Biochemist: The target is a bacterial NUDIX hydrolase, and the binder is a nanobody. Every structure and every binding effect discussed here is computed, not measured, and may be mistaken.
Target sequence: MQPYQESLFPVSIKGIVQISDKILLLKNEREEWELPGGKLEKGETPEECLIREMYEETQIASSVQGIIDAWLYRIGAKEILIVTYLMKVEPASSQTIKVSHEHKEIGMFSLNEIAELNMPMGYKTSIGRAVGRVINPV
Starting nanobody, numbered sequentially along its chain: QVQLVESGGGLVQSGDSLRLSCTASGRISDLYSVGWYRQAPGKRRELVADIESDGSTDYADSVKGRFTISRDNTKDTVYLQMNSLKPEDTAVYYCNAIEIWAMREYWGKGTQVTVSS

Computed backbone of the complex, before any changes:
């Protein structure tokens, strides 16, 4: 036990990409949908992390447009800080998207479809904030 | 997907020692944390001990100095060494693991520890 308690959090950087009014999502090996992104590594900024992760996961070249939110995702007794950014991709890069070995599938979903997807509510909330709408499952 | 299998539970006398094992179906080095919870009849499930991937440990006050958590990455197994057992340590002990980057929590089915006076 340390002499004092520090509040230390793992940090995951997530990106929202909208192409033709649909949101880019990745399906993991557990059949859950998630936003692209991942672990913030030492020596990189959040924006660098997200651009790197997007390329690694989808081979899309992208840029960051702005921050959307930050929130704590609780997993049992542990918490991870999720920082969500709005991203922009070049239209030509959307034609050839290749999924990394870490994910089974890429999907493009409308807001209505997203409400029913198997993915954490926190991601759905962040997407709603990015597009200026509330996304709640019916 | 990670499966956790506990073993080593049983009936012992007050003052005895017991070692619990939790073996993961995947590599424990890929898990953010692995730990032990316990639940006595009529009580809430409570943290007993936890070990993170960097080796950091955390213990409930009631077990500090008596219990030691450790791991063996070559066997994908986490151990709980329980010394100086008391009747109040009687509970079902559950292994718990967190895959933080995948945002998943896993539980074993539990193993019974009974400490008689």
């Amino acid at each position: 036990m340390q002499p004092y308690q520090e509040s230390l959090f793992p940090v995951s950087i997530k990106g929202i990409v909208q192409i033709s009014d649909k949101i880019l999502l990745l399906k993991n090996e557990r059949e859950e949908w998630e936003l692209p992104g991942g672990k913030l590594e030492k020596g990189e900024t959040p924006e660098e992390c997200l651009i790197r992760e997007m390329y690694e996961e989808t081979q899309i070249a992208s840029s960051v447009q702005g921050i959307i939110d930050a929130w704590l995702y609780r997993i049992g007794a542990k918490e991870i800080l999720i920082v969500t950014y709005l991203m922009k991709v070049e239209p030509a890069s959307s034609q050839t998207i290749k999924v990394s070995h870490e994910h089974k599938e890429i999907g493009m979903f409308s807001l209505n479809e997203i409400a029913e997807l198997n993915m954490p509510m926190g991601y759905k909330t962040s997407i709603g904030r990015a597009v200026g709408r509330v996304i709640n499952p019916v | 997907q990670v499966q956790l299998v506990e073993s080593g539970g049983g009936l012992v006398q007050s003052g005895d020692s017991l070692r619990l094992s939790c073996t993961a179906s995947g590599r424990i080095s890929d898990l953010y944390s692995v730990g032990w919870y316990r639940q006595a009849p009529g009580k809430r499930r409570e943290l007993v001990a936890d070990i993170e991937s960097d080796g950091s440990t955390d213990y409930a006050d009631s077990v500090k100095g008596r219990f030691t958590i450790s791991r063996d990455n070559t066997k994908d197994t986490v151990y709980l060494q329980m010394n100086s057992l008391k009747p109040e340590d009687t509970a079902v002990y559950y292994c718990n693991a967190i895959e933080i980057w995948a945002m998943r929590e896993y539980w074993g089915k539990g193993t019974q520890v009974t400490v008689s006076s």

Biochemist: Round one makes two edits in the binder's CDR3 loop, Met103Leu and Arg104Tyr. What do they do?

Structural biologist: Together, their predicted effect is positive, and both are carried forward. Met103 lies against the target's Tyr73, Ile75, Ile82 and Tyr123. Leu103 stays in that greasy patch, giving up Ile75 but reaching Ile80 and Pro120. Arg104 pairs with the target's Glu32 but also sits close to the target's Arg30, a like charge. Tyr104 loses the pairing and still rests on Arg30. Relief from that repulsion may be what helps, though the two edits can't be separated.

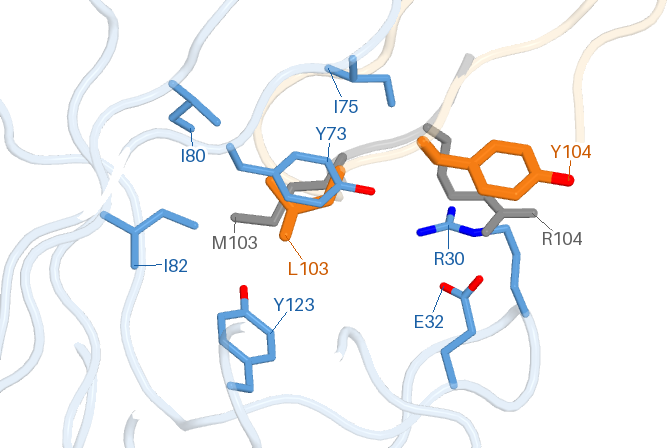
Met103Leu and Arg104Tyr near the target's Arg30, Glu32, Tyr73 and Ile80, with old side chains gray, new ones orange and target residues blue. Here and below, any dashes link polar atoms that lie close in one sampled model; the text follows the consensus of the predictions, so the two can differ.

Biochemist: Round two puts an acid at that second position, Tyr104Glu, and adds Thr57Leu in the CDR2 region.

Structural biologist: This pair is computed to be unfavorable, so the running best keeps Thr57 and Tyr104. Neither Thr57 nor Leu57 has a steady contact with the target. Glu104 does gain a salt bridge with the target's Arg30, but it also comes near the target's Glu32, and the binder's own Glu99 loses its salt bridge with Arg30. A plausible reading is that a charge at 104 always meets one like charge here, whereas neutral tyrosine avoids the problem. Leu57 could still share the blame.

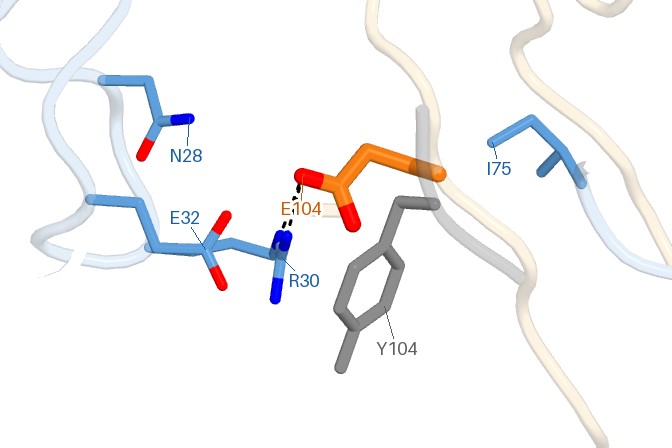
Tyr104Glu beside the target's Asn28, Arg30, Glu32 and Ile75.

Biochemist: Round three moves to CDR1 with a single edit, Ser33Asp. The target's Lys78 is close by. How does an acid fare?

Structural biologist: It is predicted to be strongly damaging, and Ser33 stays. Ser33 has only marginal contact with Lys78, and Asp33 does lie against that lysine, without forming a salt bridge in this model. Elsewhere, Glu99 loses its salt bridge with the target's Arg30, Trp101 its contact with Ile80, and Leu103 its contact with Tyr123. Lys78 already pairs with the binder's Asp50 and Glu52, so a third acid may add little. That doesn't account for so large a loss.

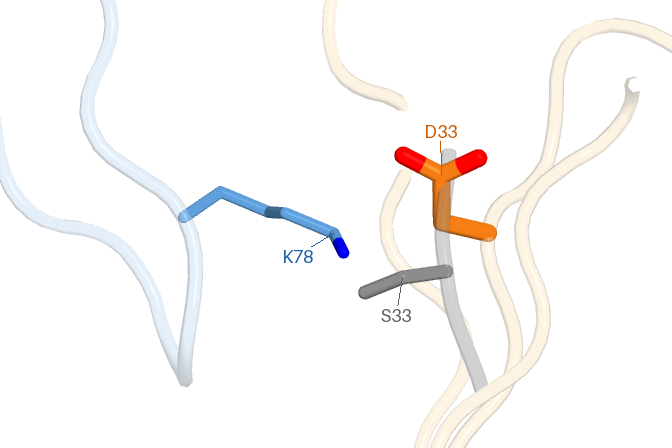
Ser33Asp next to the target's Lys78.

Biochemist: Round four trades one aromatic for another in CDR3: Trp101Tyr.

Structural biologist: The predicted effect is positive, and Tyr101 joins the running best. Trp101 spreads over the target's Pro10, Val11, Ser12, Lys39 and Ile80. Tyr101 keeps Pro10, Lys39 and Ile80 and lets go of Val11 and Ser12. So the smaller ring does better with fewer contacts; perhaps the bulk of tryptophan is more than this spot needs, but the contacts alone don't show why.

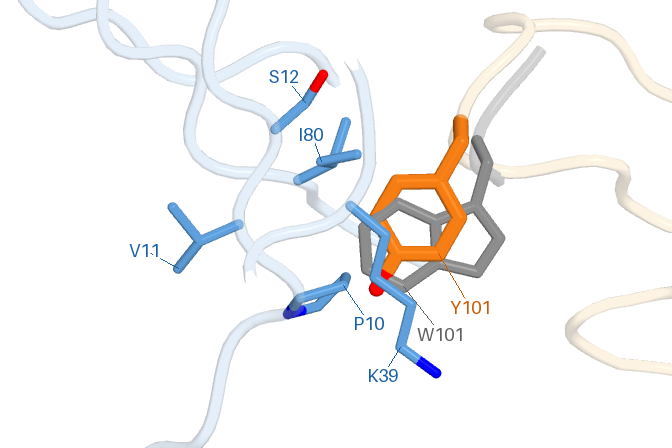
Trp101Tyr against the target's Pro10, Val11, Ser12, Lys39 and Ile80.

Biochemist: Round five tests a polar side chain at the start of the CDR3 contact surface, Ile98Asn.

Structural biologist: This one is computed to be unfavorable, and Ile98 is retained. Ile98 packs against the target's Ile75 and the carbon chain of Lys78. Asn98 still touches both, and its side chain adds a hydrogen bond to the backbone of Ile75. Ile100 even picks up contacts with Ile75, Lys78 and Glu79, while Gln1 of the binder leaves Arg30. The likely cost is polarity: an amide is a poorer partner than isoleucine for a greasy neighbor, and one hydrogen bond doesn't seem to make up for it.

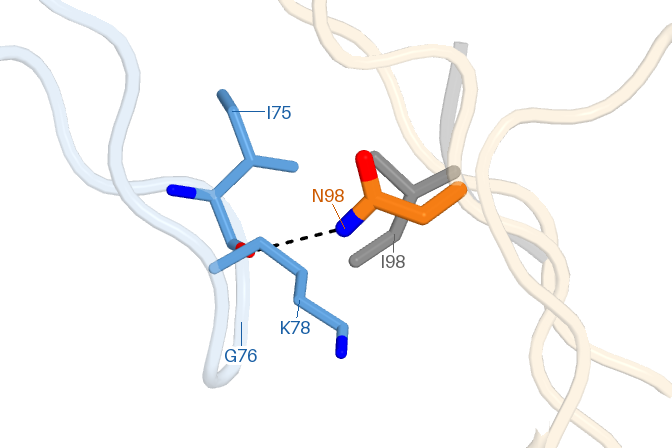
Ile98Asn beside the target's Ile75, Gly76 and Lys78.

Biochemist: Round six returns to Ser33Asp, now accompanied by a charge reversal in CDR3, Glu99Lys.

Structural biologist: The predicted effect is strongly negative, and neither edit is kept. Asp33 now does form a salt bridge with the target's Lys78. Glu99, which pairs with the target's Arg30 while sitting near the like-charged Glu29, becomes a lysine that pairs with Glu29 instead. Yet Tyr32 loses both its target contacts, Pro10 and Lys78. New salt bridges are evidently not enough in this model. Ser33Asp is already damaging alone, so the share due to Glu99Lys stays unknown.

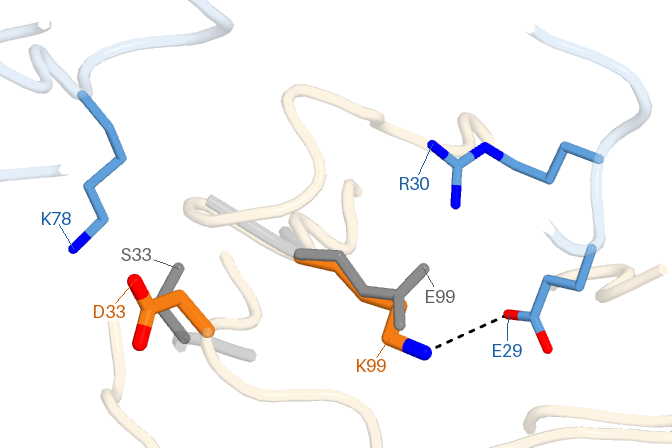
Glu99Lys and Ser33Asp near the target's Glu29, Arg30 and Lys78.

Biochemist: Round seven combines Tyr32Asp in CDR1 with Leu103Pro in CDR3.

Structural biologist: That combination is predicted to be highly damaging, leaving the running best unchanged. Tyr32 packs on the target's Pro10 and Lys78; Asp32 has no steady contact at all. Leu103 touches Tyr73, Ile82, Pro120 and Tyr123, while Pro103 keeps only Tyr73 and adds Ile75. The hydrogen bond from the binder's Tyr37 to the backbone of the target's Ala77 goes too. A small acid can't replace the broad ring of tyrosine, which probably matters, but either edit could be the main culprit.

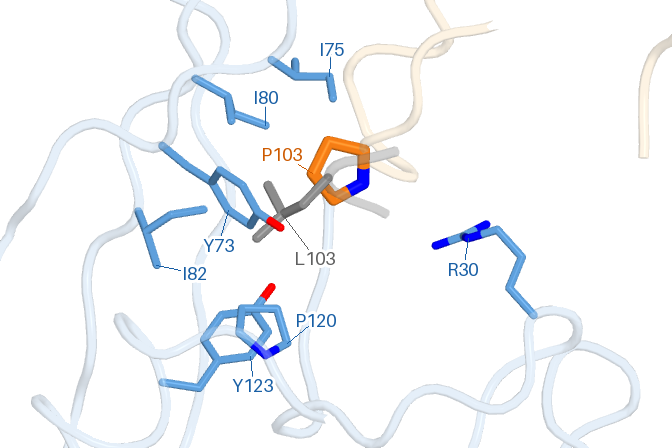
Leu103Pro among the target's Tyr73, Ile75, Ile82, Pro120 and Tyr123.

Biochemist: Round eight goes back to position 98 with a longer amide, Ile98Gln.

Structural biologist: It is computed to be strongly unfavorable, and Ile98 remains. The model doesn't settle on a reliable placement for the edited binder, so there are no new contacts to interpret. What is at stake is the packing of Ile98 on the target's Ile75 and Lys78. As with Asn98, a polar group in place of a greasy one is the probable difficulty.

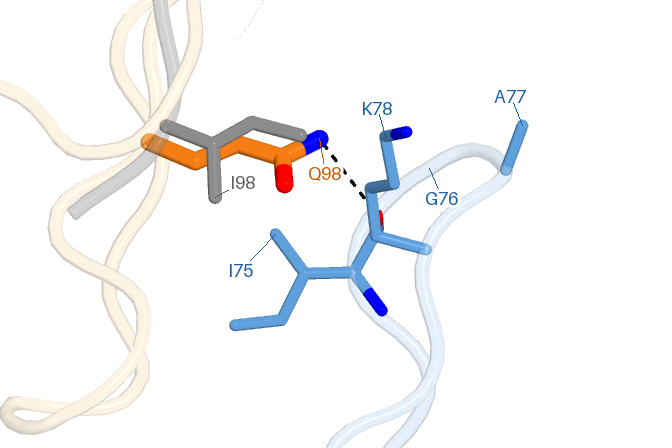
Ile98Gln near the target's Ile75, Gly76, Ala77 and Lys78.

Biochemist: Round nine pairs Ser33Asp with a subtle change in CDR3, Ile100Leu.

Structural biologist: Here the predicted effect is again strongly negative, and both edits are dropped. Asp33 makes its salt bridge with the target's Lys78, and Leu100 touches the same target residues as Ile100, namely Pro10 and Ile80. The recorded loss is the hydrogen bond from Tyr37 to the backbone of Ala77. Ser33Asp is damaging by itself, so this round can't say what Leu100 contributes.

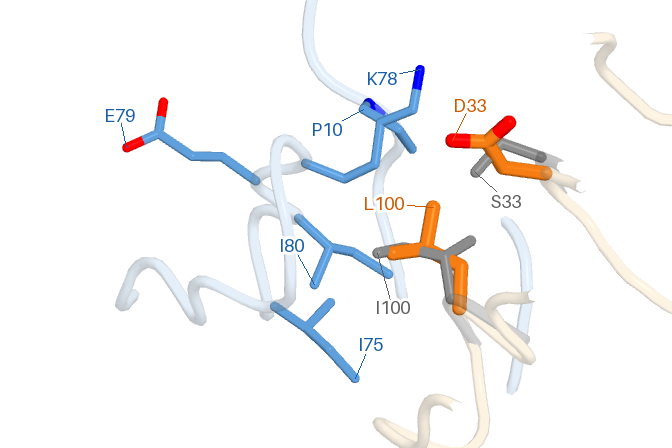
Ile100Leu and Ser33Asp near the target's Pro10, Ile75, Lys78, Glu79 and Ile80.

Biochemist: Round ten changes two neighbors at the end of CDR3, Glu105Asn and Tyr106Ile.

Structural biologist: The pair is predicted to be severely damaging, so Glu105 and Tyr106 stay. In the running best, Glu105 lies against the target's Ile75 and Tyr106 hydrogen-bonds to the target's Arg30. No dependable placement emerges for the edited version. Isoleucine's side chain can't hydrogen-bond, so losing the link to Arg30 is a reasonable suspect, but the edits were never tested apart.

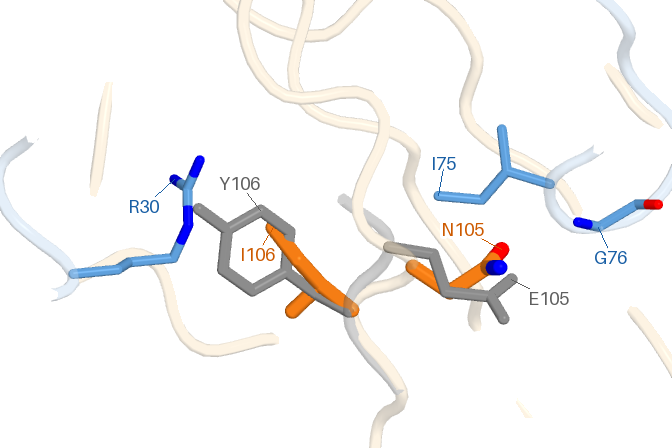
Glu105Asn and Tyr106Ile near the target's Arg30, Ile75 and Gly76, with the variant laid onto the earlier design's pose.

Biochemist: Round eleven edits CDR2 at one of the acids facing Lys78: Asp50His.

Structural biologist: This is computed to be very unfavorable, and Asp50 is kept. Asp50 forms a salt bridge with the target's Lys78. Histidine carries no negative charge to offer that lysine, which is the simplest explanation. The model gives no trustworthy position for the variant, so its replacement contacts can't be described.

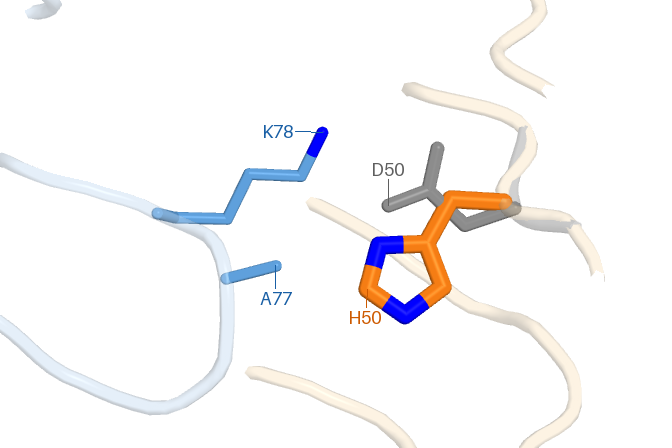
Asp50His near the target's Ala77 and Lys78, with the variant laid onto the earlier design's pose.

Biochemist: Round twelve touches both tyrosines seen earlier, with Tyr32Ala in CDR1 and Tyr104Asp in CDR3.

Structural biologist: Together they have a strongly negative predicted effect, and both tyrosines stay. Tyr32 covers the target's Pro10 and Lys78, and Tyr104 rests on the target's Arg30. The edited binder has no reliably modelled placement. Alanine is too small to cover what Tyr32 covers, which may explain part of the loss; how much belongs to Asp104 is unclear.

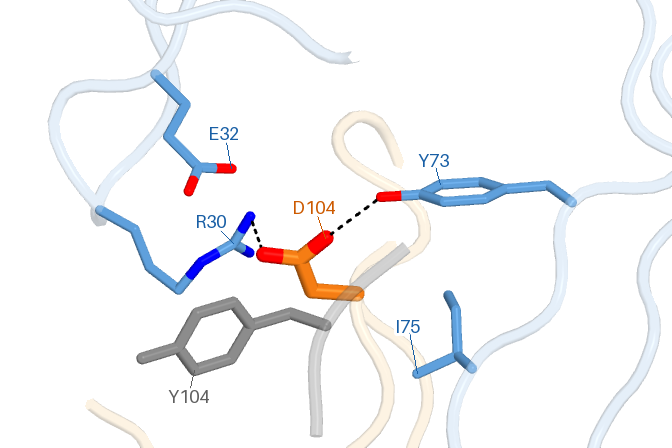
Tyr104Asp near the target's Arg30, Glu32, Tyr73 and Ile75.

Biochemist: Round thirteen shortens an acid in CDR2, Glu52Asp, and puts an aromatic in CDR3, Leu103Tyr.

Structural biologist: The two are predicted to be advantageous together, and both enter the running best. Asp52 keeps the salt bridge with the target's Lys78 but no longer packs on it. Leu103 touches Tyr73, Ile82, Pro120 and Tyr123; Tyr103 keeps Tyr73 and turns to Ser12, Lys14, Ile75 and Ile80, with a hydrogen bond to Ser12. Ala102 regains a backbone hydrogen bond to the target's Arg30, while Glu99 loses its salt bridge there and Tyr37 its bond to Ala77. Tyrosine can offer both a ring and a polar hydroxyl, which may suit this mixed surface, though Glu52Asp could also contribute.

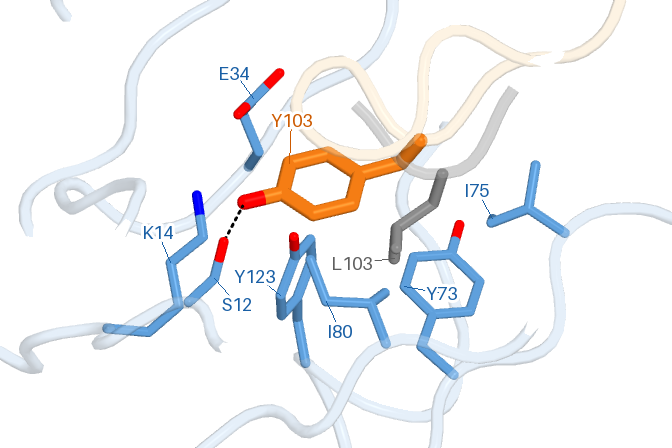
Leu103Tyr among the target's Ser12, Lys14, Tyr73, Ile75 and Ile80.

Biochemist: Round fourteen repeats Ser33Asp alone, on this new background.

Structural biologist: It is strongly damaging by prediction here too, and Ser33 stays. Asp33 packs on the target's Lys78 and forms a salt bridge with it. In exchange, Tyr32 leaves Lys78, Ile100 leaves Ile75 and Tyr101 leaves Ile80. Lys78 already has Asp50 and Asp52 as partners, so the extra acid may be redundant, and the lost greasy contacts look like a real price.

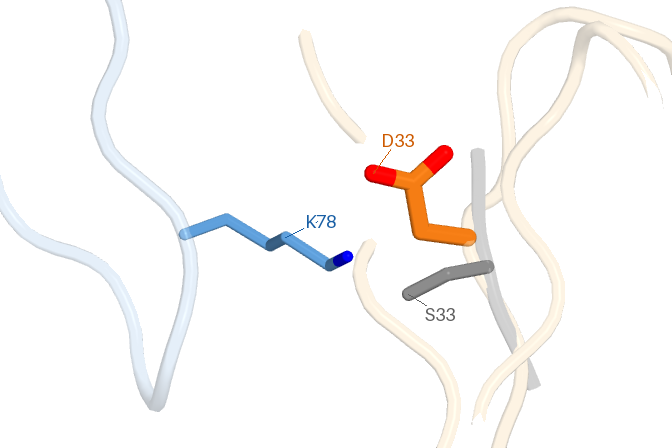
Ser33Asp next to the target's Lys78, on the updated running best.

Biochemist: Round fifteen enlarges a CDR1 residue that doesn't face the target, Val34Met.

Structural biologist: The edit is computed to be unfavorable, and Val34 is retained. Neither Val34 nor Met34 has a steady target contact, so any effect must be indirect. The one recorded change is that Tyr103 no longer packs on the target's Ser12. The longer methionine might disturb the loops around it, but the contacts don't settle that.

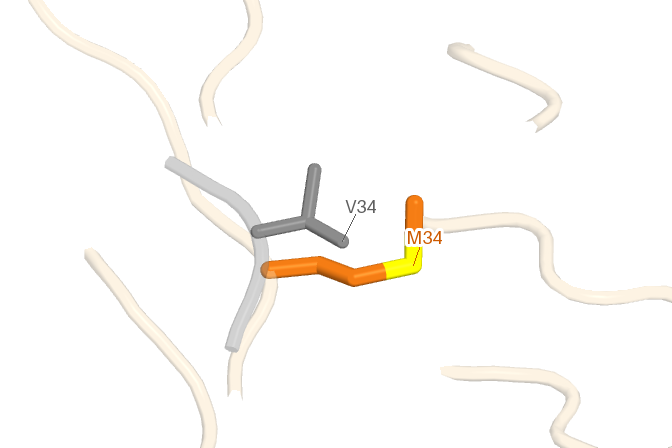
Val34Met, with no target residue close enough to be drawn.

Biochemist: Round sixteen tests Ile100Leu without a companion edit.

Structural biologist: On its own, it has a strongly negative predicted effect, so Ile100 stays. Leu100 lists exactly the same partners as Ile100: the target's Pro10, Ile75 and Ile80. The two side chains are equally greasy and the same size, differing only in where they branch. Shape is therefore the natural suspect, but the contacts don't explain the scale of the loss.

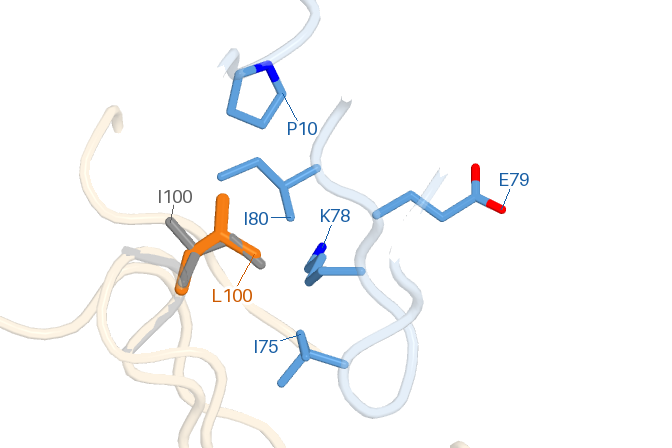
Ile100Leu against the target's Pro10, Ile75, Lys78, Glu79 and Ile80.

Biochemist: Round seventeen makes the same kind of swap at the other isoleucine, Ile98Leu.

Structural biologist: It is predicted to be damaging, and Ile98 is kept. Leu98 still packs on the target's Ile75 and Lys78, so greasiness alone isn't sufficient here. Side-chain shape probably matters as well, though nothing in the contact list proves it.

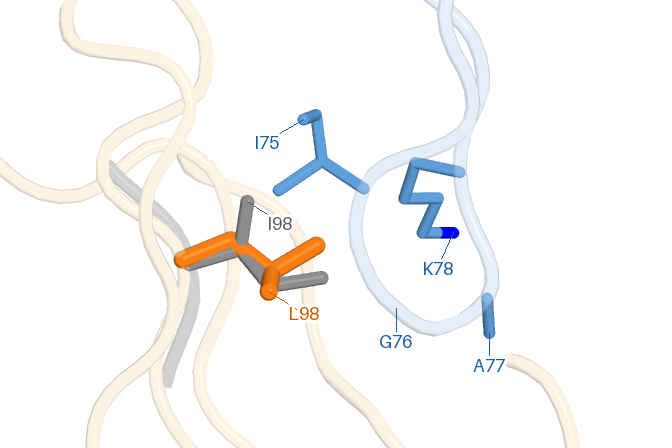
Ile98Leu beside the target's Ile75, Gly76, Ala77 and Lys78.

Biochemist: Which design ends up as the overall best, and how does it compare with the start?

Structural biologist: It is the design from round thirteen, carrying Glu52Asp, Trp101Tyr, Met103Tyr and Arg104Tyr. Its predicted effect relative to the start is strongly positive, and its interface is modelled with confidence.
Final design: QVQLVESGGGLVQSGDSLRLSCTASGRISDLYSVGWYRQAPGKRRELVADIDSDGSTDYADSVKGRFTISRDNTKDTVYLQMNSLKPEDTAVYYCNAIEIYAYYEYWGKGTQVTVSS

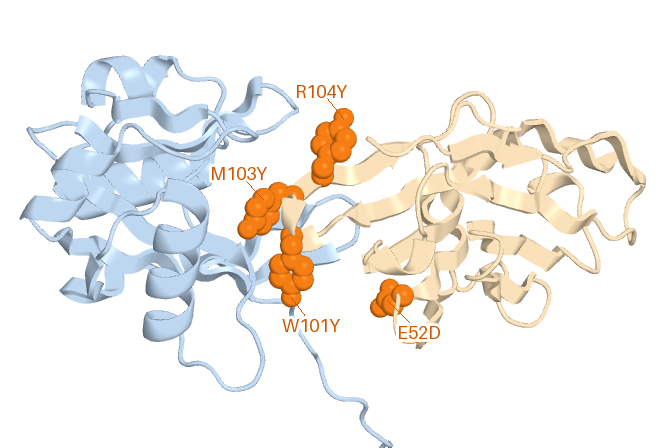
The whole final complex, with the target pale blue, the binder pale orange and the side chains that differ from the start shown as orange spheres.

Biochemist: So what does this target want from a binder?

Structural biologist: The predictions favor a greasy, aromatic CDR3 flanked by acids. Keep isoleucine at 98 and 100, against the target's Ile75 and its neighbors; polar replacements at 98 and leucine at either position are all predicted to hurt. Tyrosine at 101 outdoes tryptophan in a clean, single-edit comparison. Tyrosine also looks best at 103 and 104, though every edit there came with a partner; near Arg30 and Glu32, a neutral ring seems safer than a charge.

Biochemist: And around Lys78?

Structural biologist: Keep an acid at 50, where histidine is strongly unfavorable, and at 52, where both glutamate and aspartate pair with the lysine. Don't add another at 33: Ser33Asp is strongly damaging each time it is tried alone. Tyr32 appears to be needed for covering Pro10 and Lys78, and Glu105 and Tyr106 are best left alone, but those cases rest on paired edits. Val34 is better left as it is, even without touching the target. The broader lesson is that a new salt bridge or hydrogen bond doesn't guarantee a better predicted binder, particularly when it comes at the expense of greasy packing.